Mutating a minibinder against a bacterial CoA-binding protein

Target, a bacterial CoA-binding protein (possibly one domain of it): MPFANPPDSEIRSILSNPTTVAVIGCSDNLSRDSLKIAILLKSRGFRVIPVNPALKPGALMEALGERVYPDLASIPFPVEIVDVFRRPEFLPEIAEQAIAKGARILWGQLGVINLDAARRAQGAGLTVVMDRCPAIEYGRLF

Starting minibinder, 64 residues: MRRDNLTKIDQVLVDFIMELGAAALKRGASQEEAEKSLRNLFGEIASEELQDELVEEFRRKYVN

Backbone model:
Amino acid sequence: MPFANPPDSEIRSILSNPTTVAVIGCSDNLSRDSLKIAILLKSRGFRVIPVNPALKPGALMEALGERVYPDLASIPFPVEIVDVFRRPEFLPEIAEQAIAKGARILWGQLGVINLDAARRAQGAGLTVVMDRCPAIEYGRLF
Amino acid sequence: MRRDNLTKIDQVLVDFIMELGAAALKRGASQEEAEKSLRNLFGEIASEELQDELVEEFRRKYVN
Repeated sequence: MPFANPPDSEIRSILSNPTTVAVIGCSDNLSRDSLKIAILLKSRGFRVIPVNPALKPGALMEALGERVYPDLASIPFPVEIVDVFRRPEFLPEIAEQAIAKGARILWGQLGVINLDAARRAQGAGLTVVMDRCPAIEYGRLF
Repeated sequence: MRRDNLTKIDQVLVDFIMELGAAALKRGASQEEAEKSLRNLFGEIASEELQDELVEEFRRKYVN
């Protein structure tokens, strides 16, 4: 089946119902979009969990009020949304991690597109968004 | 203007939102559409009065 992003009404619903989101590839640098988007999501009421194996595990990310985790599995509570700031070739393995974590939504940021990963996640029951930025969607849809 | 009374994190967010509005204009959004988007994004961190001031700042910087 050809992949298509969810309709605008579903994207709006996702963004209107704050929950726990893990940001894969979240930087600790305020100049990076991954952290700016994480901060924006927090301002909208999301609990934003930074995931980055290149950062010191357990370090407090003060802008988010959360500790850094090395991977999705190490987060000791449920995660609803997995938001991905990684190159597209990593999306298949992140999709498997999201499925195993019991996430409901896999969200690939701008340029993060992998059809195999999307079909696999959809086949496991996840909603998949790709090539979209929450900040742009907030401005466009609200 | 009460922009300087925002937290450092909120000031970073305001600047980011301004950049998003400017990018929307470049993609062909009308001024009205861009300003509505700004207010939608500012609404979680700024009073209505501050939103008015921020939209005016956006106009000065990015709209002629």

The site was mostly helical, with the target's I37, I39, L40, A135, Y138 and F142 offering nonpolar surface alongside the basic K36 and R44. At the start, binder helix 1 presented I9, L13, F16 and L20, while helix 2 placed S37, N40 and L41 against the target's R44 and C-terminal residues. All structures and outcomes here were computed, so the verdicts describe how good an interface looked in a model, with no experiment behind them. Each round mutated the working design, meaning the best one so far.

1. G43->P changed a binder loop glycine that had no lasting contact with the target. The mutation was predicted to leave the binder's hold tighter than at the start, and it was carried forward. The proline made no lasting contact either, so contacts did not explain the gain. Proline restricts the backbone and may have steadied the loop after helix 2.

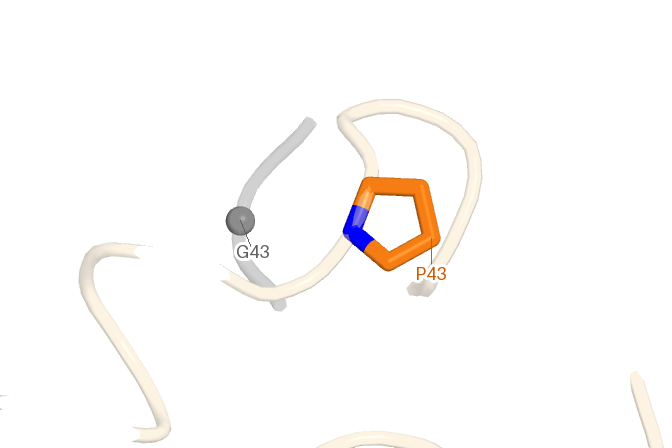
G43->P, with the old binder laid onto the new pose, the old residue gray and the new orange; target residues, blue in close-ups, are too distant to be drawn here. In every panel, a dashed line is a polar contact in that particular model; the text counts only contacts that most of the models share.

2. N40->Y replaced a helix 2 asparagine that touched target F142, hydrogen-bonded to the backbone of target Y138, and bonded through its own backbone to target R44. Honestly, the mutant looked like an improvement in the model, and it became the working design. Tyrosine gave up the Y138 bond but kept the rest, and its side chain both lay against R44 and hydrogen-bonded to it. Elsewhere, binder F16 reached target A135 and binder S37 came off target G139. A ring tipped with a hydroxyl suits arginine's long stem and polar head, which probably accounted for the gain.

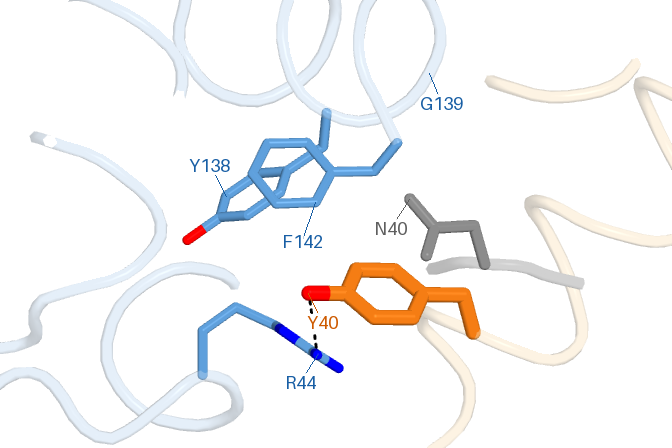
N40->Y with target R44, Y138, G139 and F142.

3. F16->W enlarged a helix 1 ring that sat against target K36, I37, L40 and A135. As modeled, it appeared to impair binding, so phenylalanine stayed. Tryptophan kept the same partners, but its neighbors shifted. Binder L13 traded target L40 for K36, while binder S37 and L41 picked up target G139 and L40, respectively. Binder L20 lost target A135, and binder Y40 lost its side-chain bond to target R44. The bigger ring seemed to fit only by disturbing the surrounding interface.

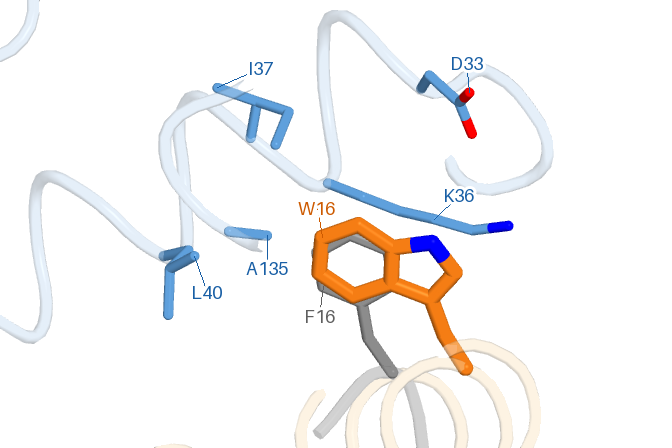
F16->W with target D33, K36, I37, L40 and A135.

4. I9->E put an acid on helix 1 where isoleucine had nestled among target L30, I39 and A63. The predicted hold was far looser than the working design's, and the mutation was dropped. Glutamate touched only A63. A carboxylate prefers water or a polar partner, so it was probably a poor match for this greasy patch.

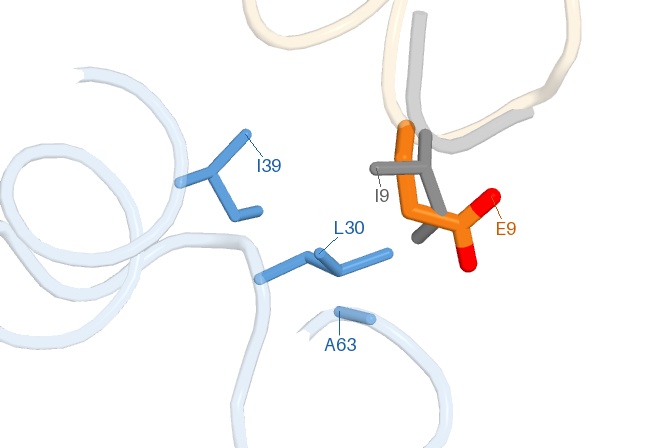
I9->E with target L30, I39 and A63.

5. V55->I added a carbon to a helix 3 residue that had no regular partner on the target. In the prediction this mutant looked like a wash, and valine was retained. Isoleucine also stayed off the target, so this conservative swap presumably changed little that the interface depended on.

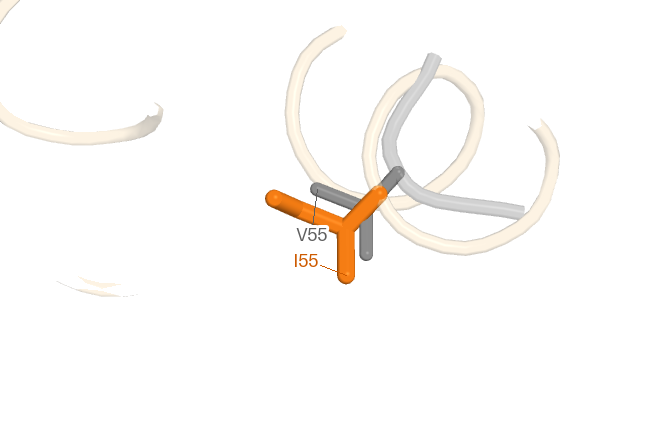
V55->I, with no target residue near enough to be drawn.

6. L41->K placed a positive charge on helix 2, where leucine had rested against target R44 and Y138. It appeared to impair modeled binding severely and was discarded. The mutant could not be placed reliably on the target, leaving no new contacts to read. Lost nonpolar packing was a plausible cause, perhaps compounded by repulsion from R44.

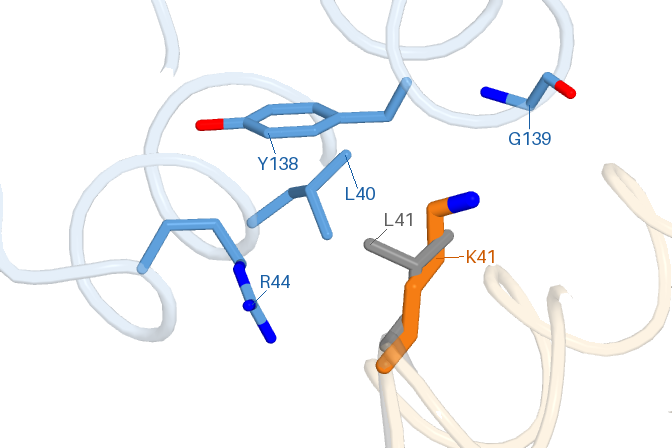
L41->K laid onto the earlier design's pose, with target L40, R44, Y138 and G139.

7. L13->Y swapped in an aromatic ring for the helix 1 leucine lying against target I39 and L40. This left the computed hold much looser, so leucine stayed. No dependable binding arrangement emerged. Tyrosine may have been too bulky, or too polar at its tip, for a spot pressed against aliphatic side chains.

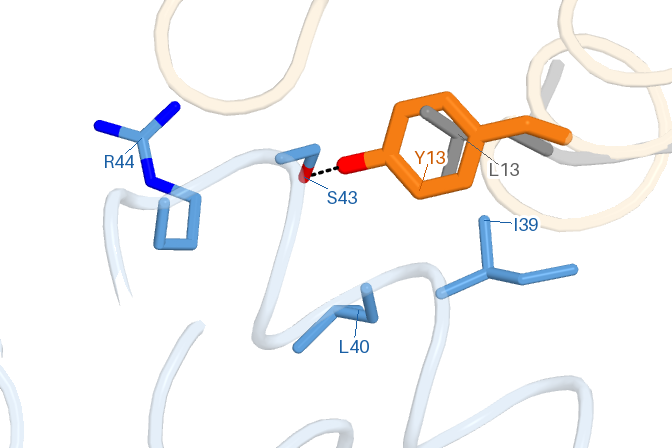
L13->Y with target I39, L40, S43 and R44.

8. Y40->R replaced the helix 2 tyrosine that leaned on target R44 and F142 and hydrogen-bonded to R44. The modeled mutant looked like a step backward and was not kept. Arginine preserved the bond from its own backbone to R44, still touched F142, and bonded to the target backbone at G139 and F142. However, the side-chain bond and packing with R44 were gone, and the new hydrogen bonds apparently did not make up for them.

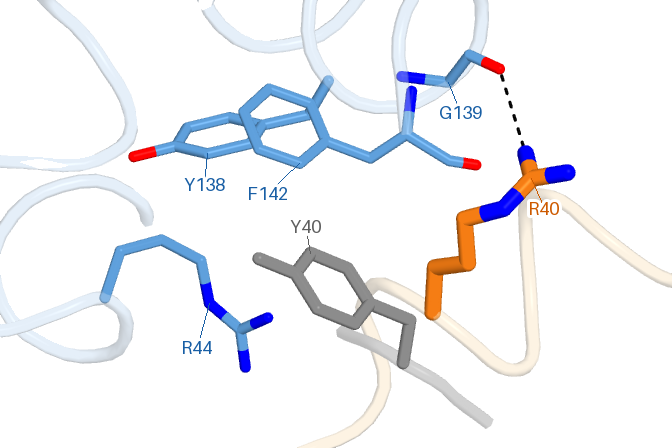
Y40->R with target R44, Y138, G139 and F142.

9. I17->F enlarged a helix 1 residue with no persistent target contact. In the model it appeared to impair binding badly, and isoleucine remained. There was no trustworthy placement on the target, and direct contacts did not explain why. One possibility was that I17 helped the binder's own helices fit together and a rigid ring upset that fit.

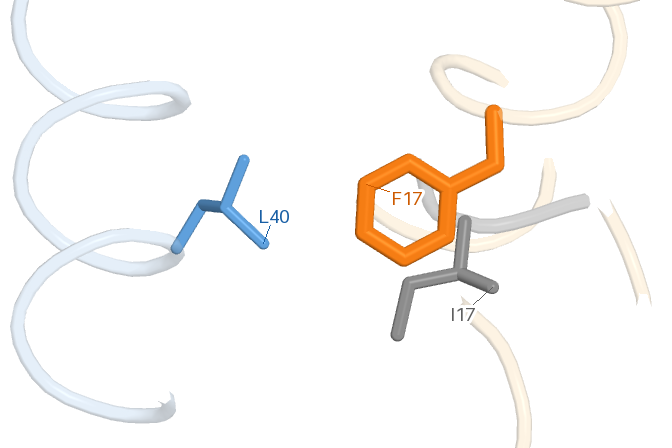
I17->F with target L40.

10. L13->E introduced an acid where the helix 1 leucine met target I39 and L40. The predicted grip was far looser, and the working design was unchanged. The model found no convincing way to seat the mutant. Burying a charge against hydrocarbon is costly, and together with the tyrosine result, this suggested that the position needed a nonpolar side chain of about leucine's size.

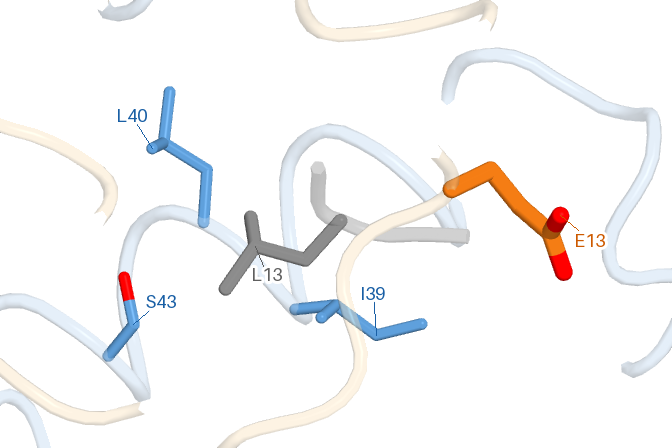
L13->E laid onto the earlier design's pose, with target I39, L40 and S43.

11. S37->I put a branched hydrophobe on helix 2 in place of a serine that only grazed target G139 and F142. The mutant looked like a big step backward in the prediction and was set aside. Isoleucine did settle against G139, and binder E44 gained packing and a salt bridge with target R44, but binder F16 lost target A135. The contacts alone did not explain so large a drop. Extra bulk against the target backbone may have tilted the binder into a poorer fit.

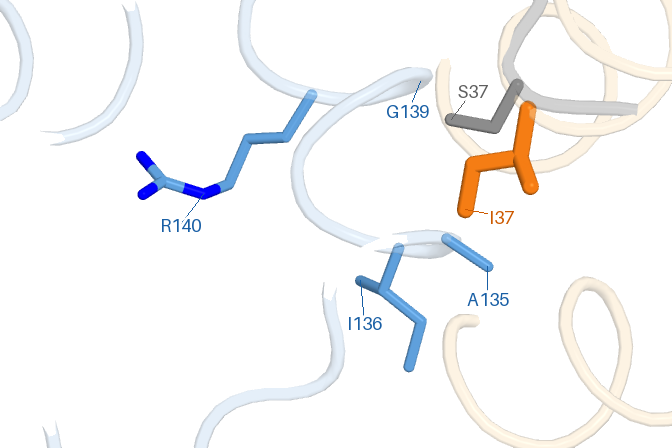
S37->I, with the old binder laid onto the new pose, beside target A135, I136, G139 and R140.

12. L20->I moved the branch point of a helix 1 side chain that touched target A135. As modeled, it appeared to enhance binding, and it joined P43 and Y40 in the working design. Isoleucine kept A135 and also reached target L40. Binder L13 gained contact with target S43, and binder S37 hydrogen-bonded to the backbone of target F142. Since leucine and isoleucine are the same size, the benefit probably came from a shape that let both helices seat more snugly.

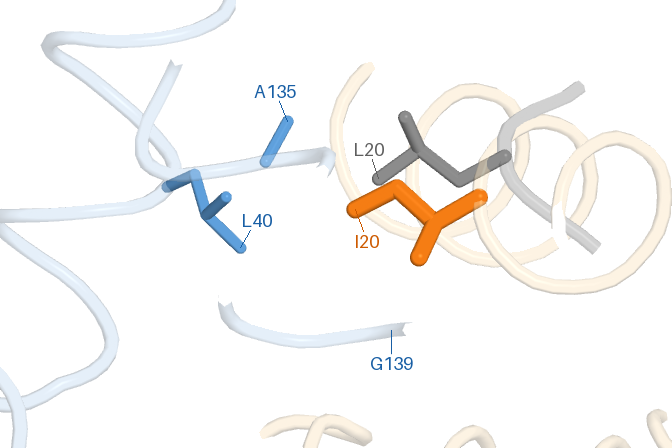
L20->I with target L40, A135 and G139.

13. L41->E brought a negative charge to the helix 2 position where leucine contacted target R44 and Y138. It left the predicted hold far looser than the updated working design's and was rejected. Glutamate can pair with arginine, but no reliable complex emerged. With lysine also faring badly, the likelier problem was replacing hydrocarbon with a charge of either sign.

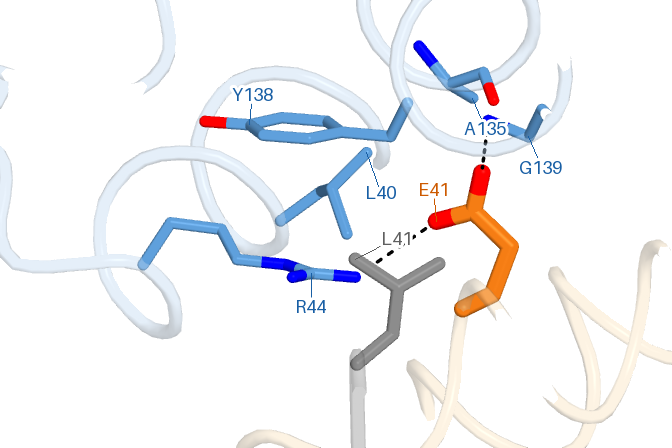
L41->E with target L40, R44, A135, Y138 and G139.

14. L41->D substituted a shorter acid for that same leucine beside target R44 and Y138. Honestly, the computed result looked like a major step backward, and leucine stayed. This mutant also lacked a well-defined position on the target. Aspartate offers little nonpolar surface and is a weak helix former, and both traits could have contributed.

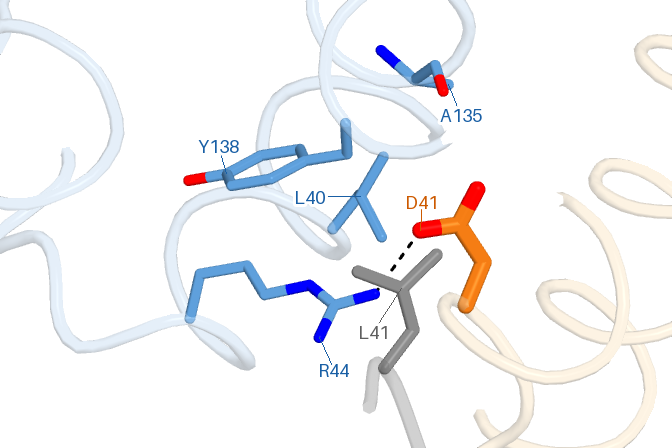
L41->D with target L40, R44, A135 and Y138.

15. Y40->N restored the original helix 2 residue, removing a tyrosine that by now contacted target R44, Y138 and F142 and hydrogen-bonded to R44. The reversal appeared to impair modeled binding, so tyrosine was kept. Asparagine retained only the bond from its backbone to R44. This agreed with round 2 and suggested that the ring and its hydroxyl still mattered with I20 in place.

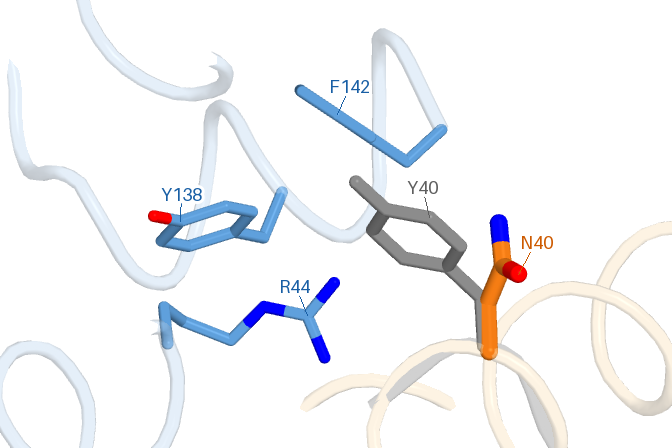
Y40->N with target R44, Y138 and F142.

16. L41->R set a long basic side chain on helix 2 where leucine lay against target R44 and Y138. The hold was predicted to be much looser, and the mutation was not carried forward. No credible bound arrangement was found. Although arginine can stack on tyrosine, it fared like the other charged replacements, again pointing to a need for uncharged packing.

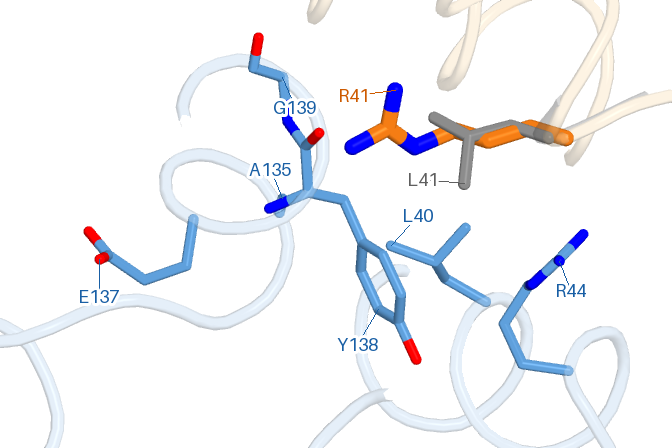
L41->R laid onto the earlier design's pose, with target L40, R44, A135, E137, Y138 and G139.

17. L13->Y came up again, this time with I20 present and the helix 1 leucine touching target S43 as well as I39 and L40. In the model the mutant looked like a large step backward, and it was dropped. As before, it could not be positioned with any certainty. The adjusted packing had apparently made no room for tyrosine.

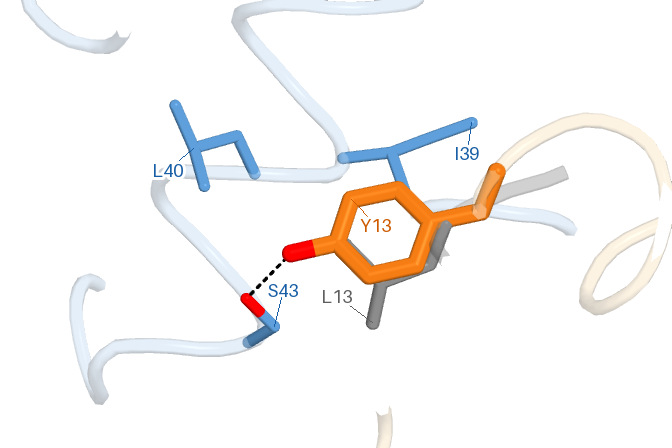
L13->Y with target I39, L40 and S43.

The best design overall carried N40->Y/G43->P/L20->I. It was predicted to bind far better than the starting design, with a confidently modeled interface.

Final sequence: MRRDNLTKIDQVLVDFIMEIGAAALKRGASQEEAEKSLRYLFPEIASEELQDELVEEFRRKYVN

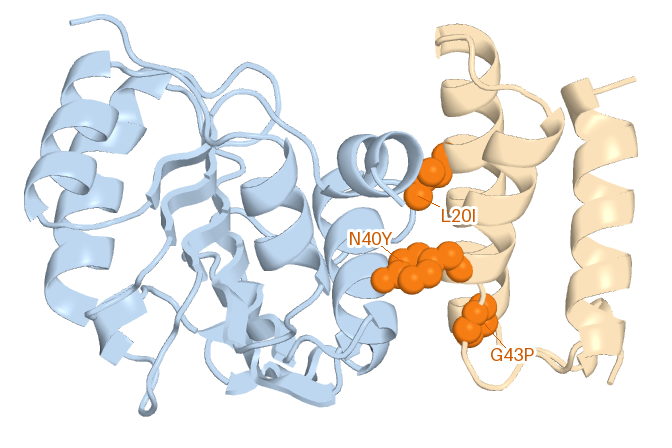
The whole final complex, with the target pale blue, the binder pale orange and the mutated side chains I20, Y40 and P43 as orange spheres.

For this target, the predictions favored a closely fitted nonpolar stripe on binder helix 1. I9 covered target L30, I39 and A63, with binder K8 also resting on L30. Binder L13 met target I39, L40 and S43, binder F16 spanned target K36, I37, L40 and A135, and binder I20 bridged target L40 and A135. Shape appeared to matter along with hydrophobicity: leucine was preferred to tyrosine at 13, phenylalanine to tryptophan at 16, and isoleucine to leucine at 20.

On helix 2, the models favored a small serine at 37, bonding to the backbone of target F142, and a leucine at 41 against target R44 and Y138. At 40 they preferred tyrosine, which hydrogen-bonded to target R44 while lying against it, Y138 and F142. Away from the contact surface, they favored proline at 43 and keeping isoleucine at 17. The changes to avoid, by these predictions, were acids at binder positions 9 and 13, either charge at 41, larger rings at 13, 16 and 17, a bulky isoleucine at 37, and asparagine or arginine at 40.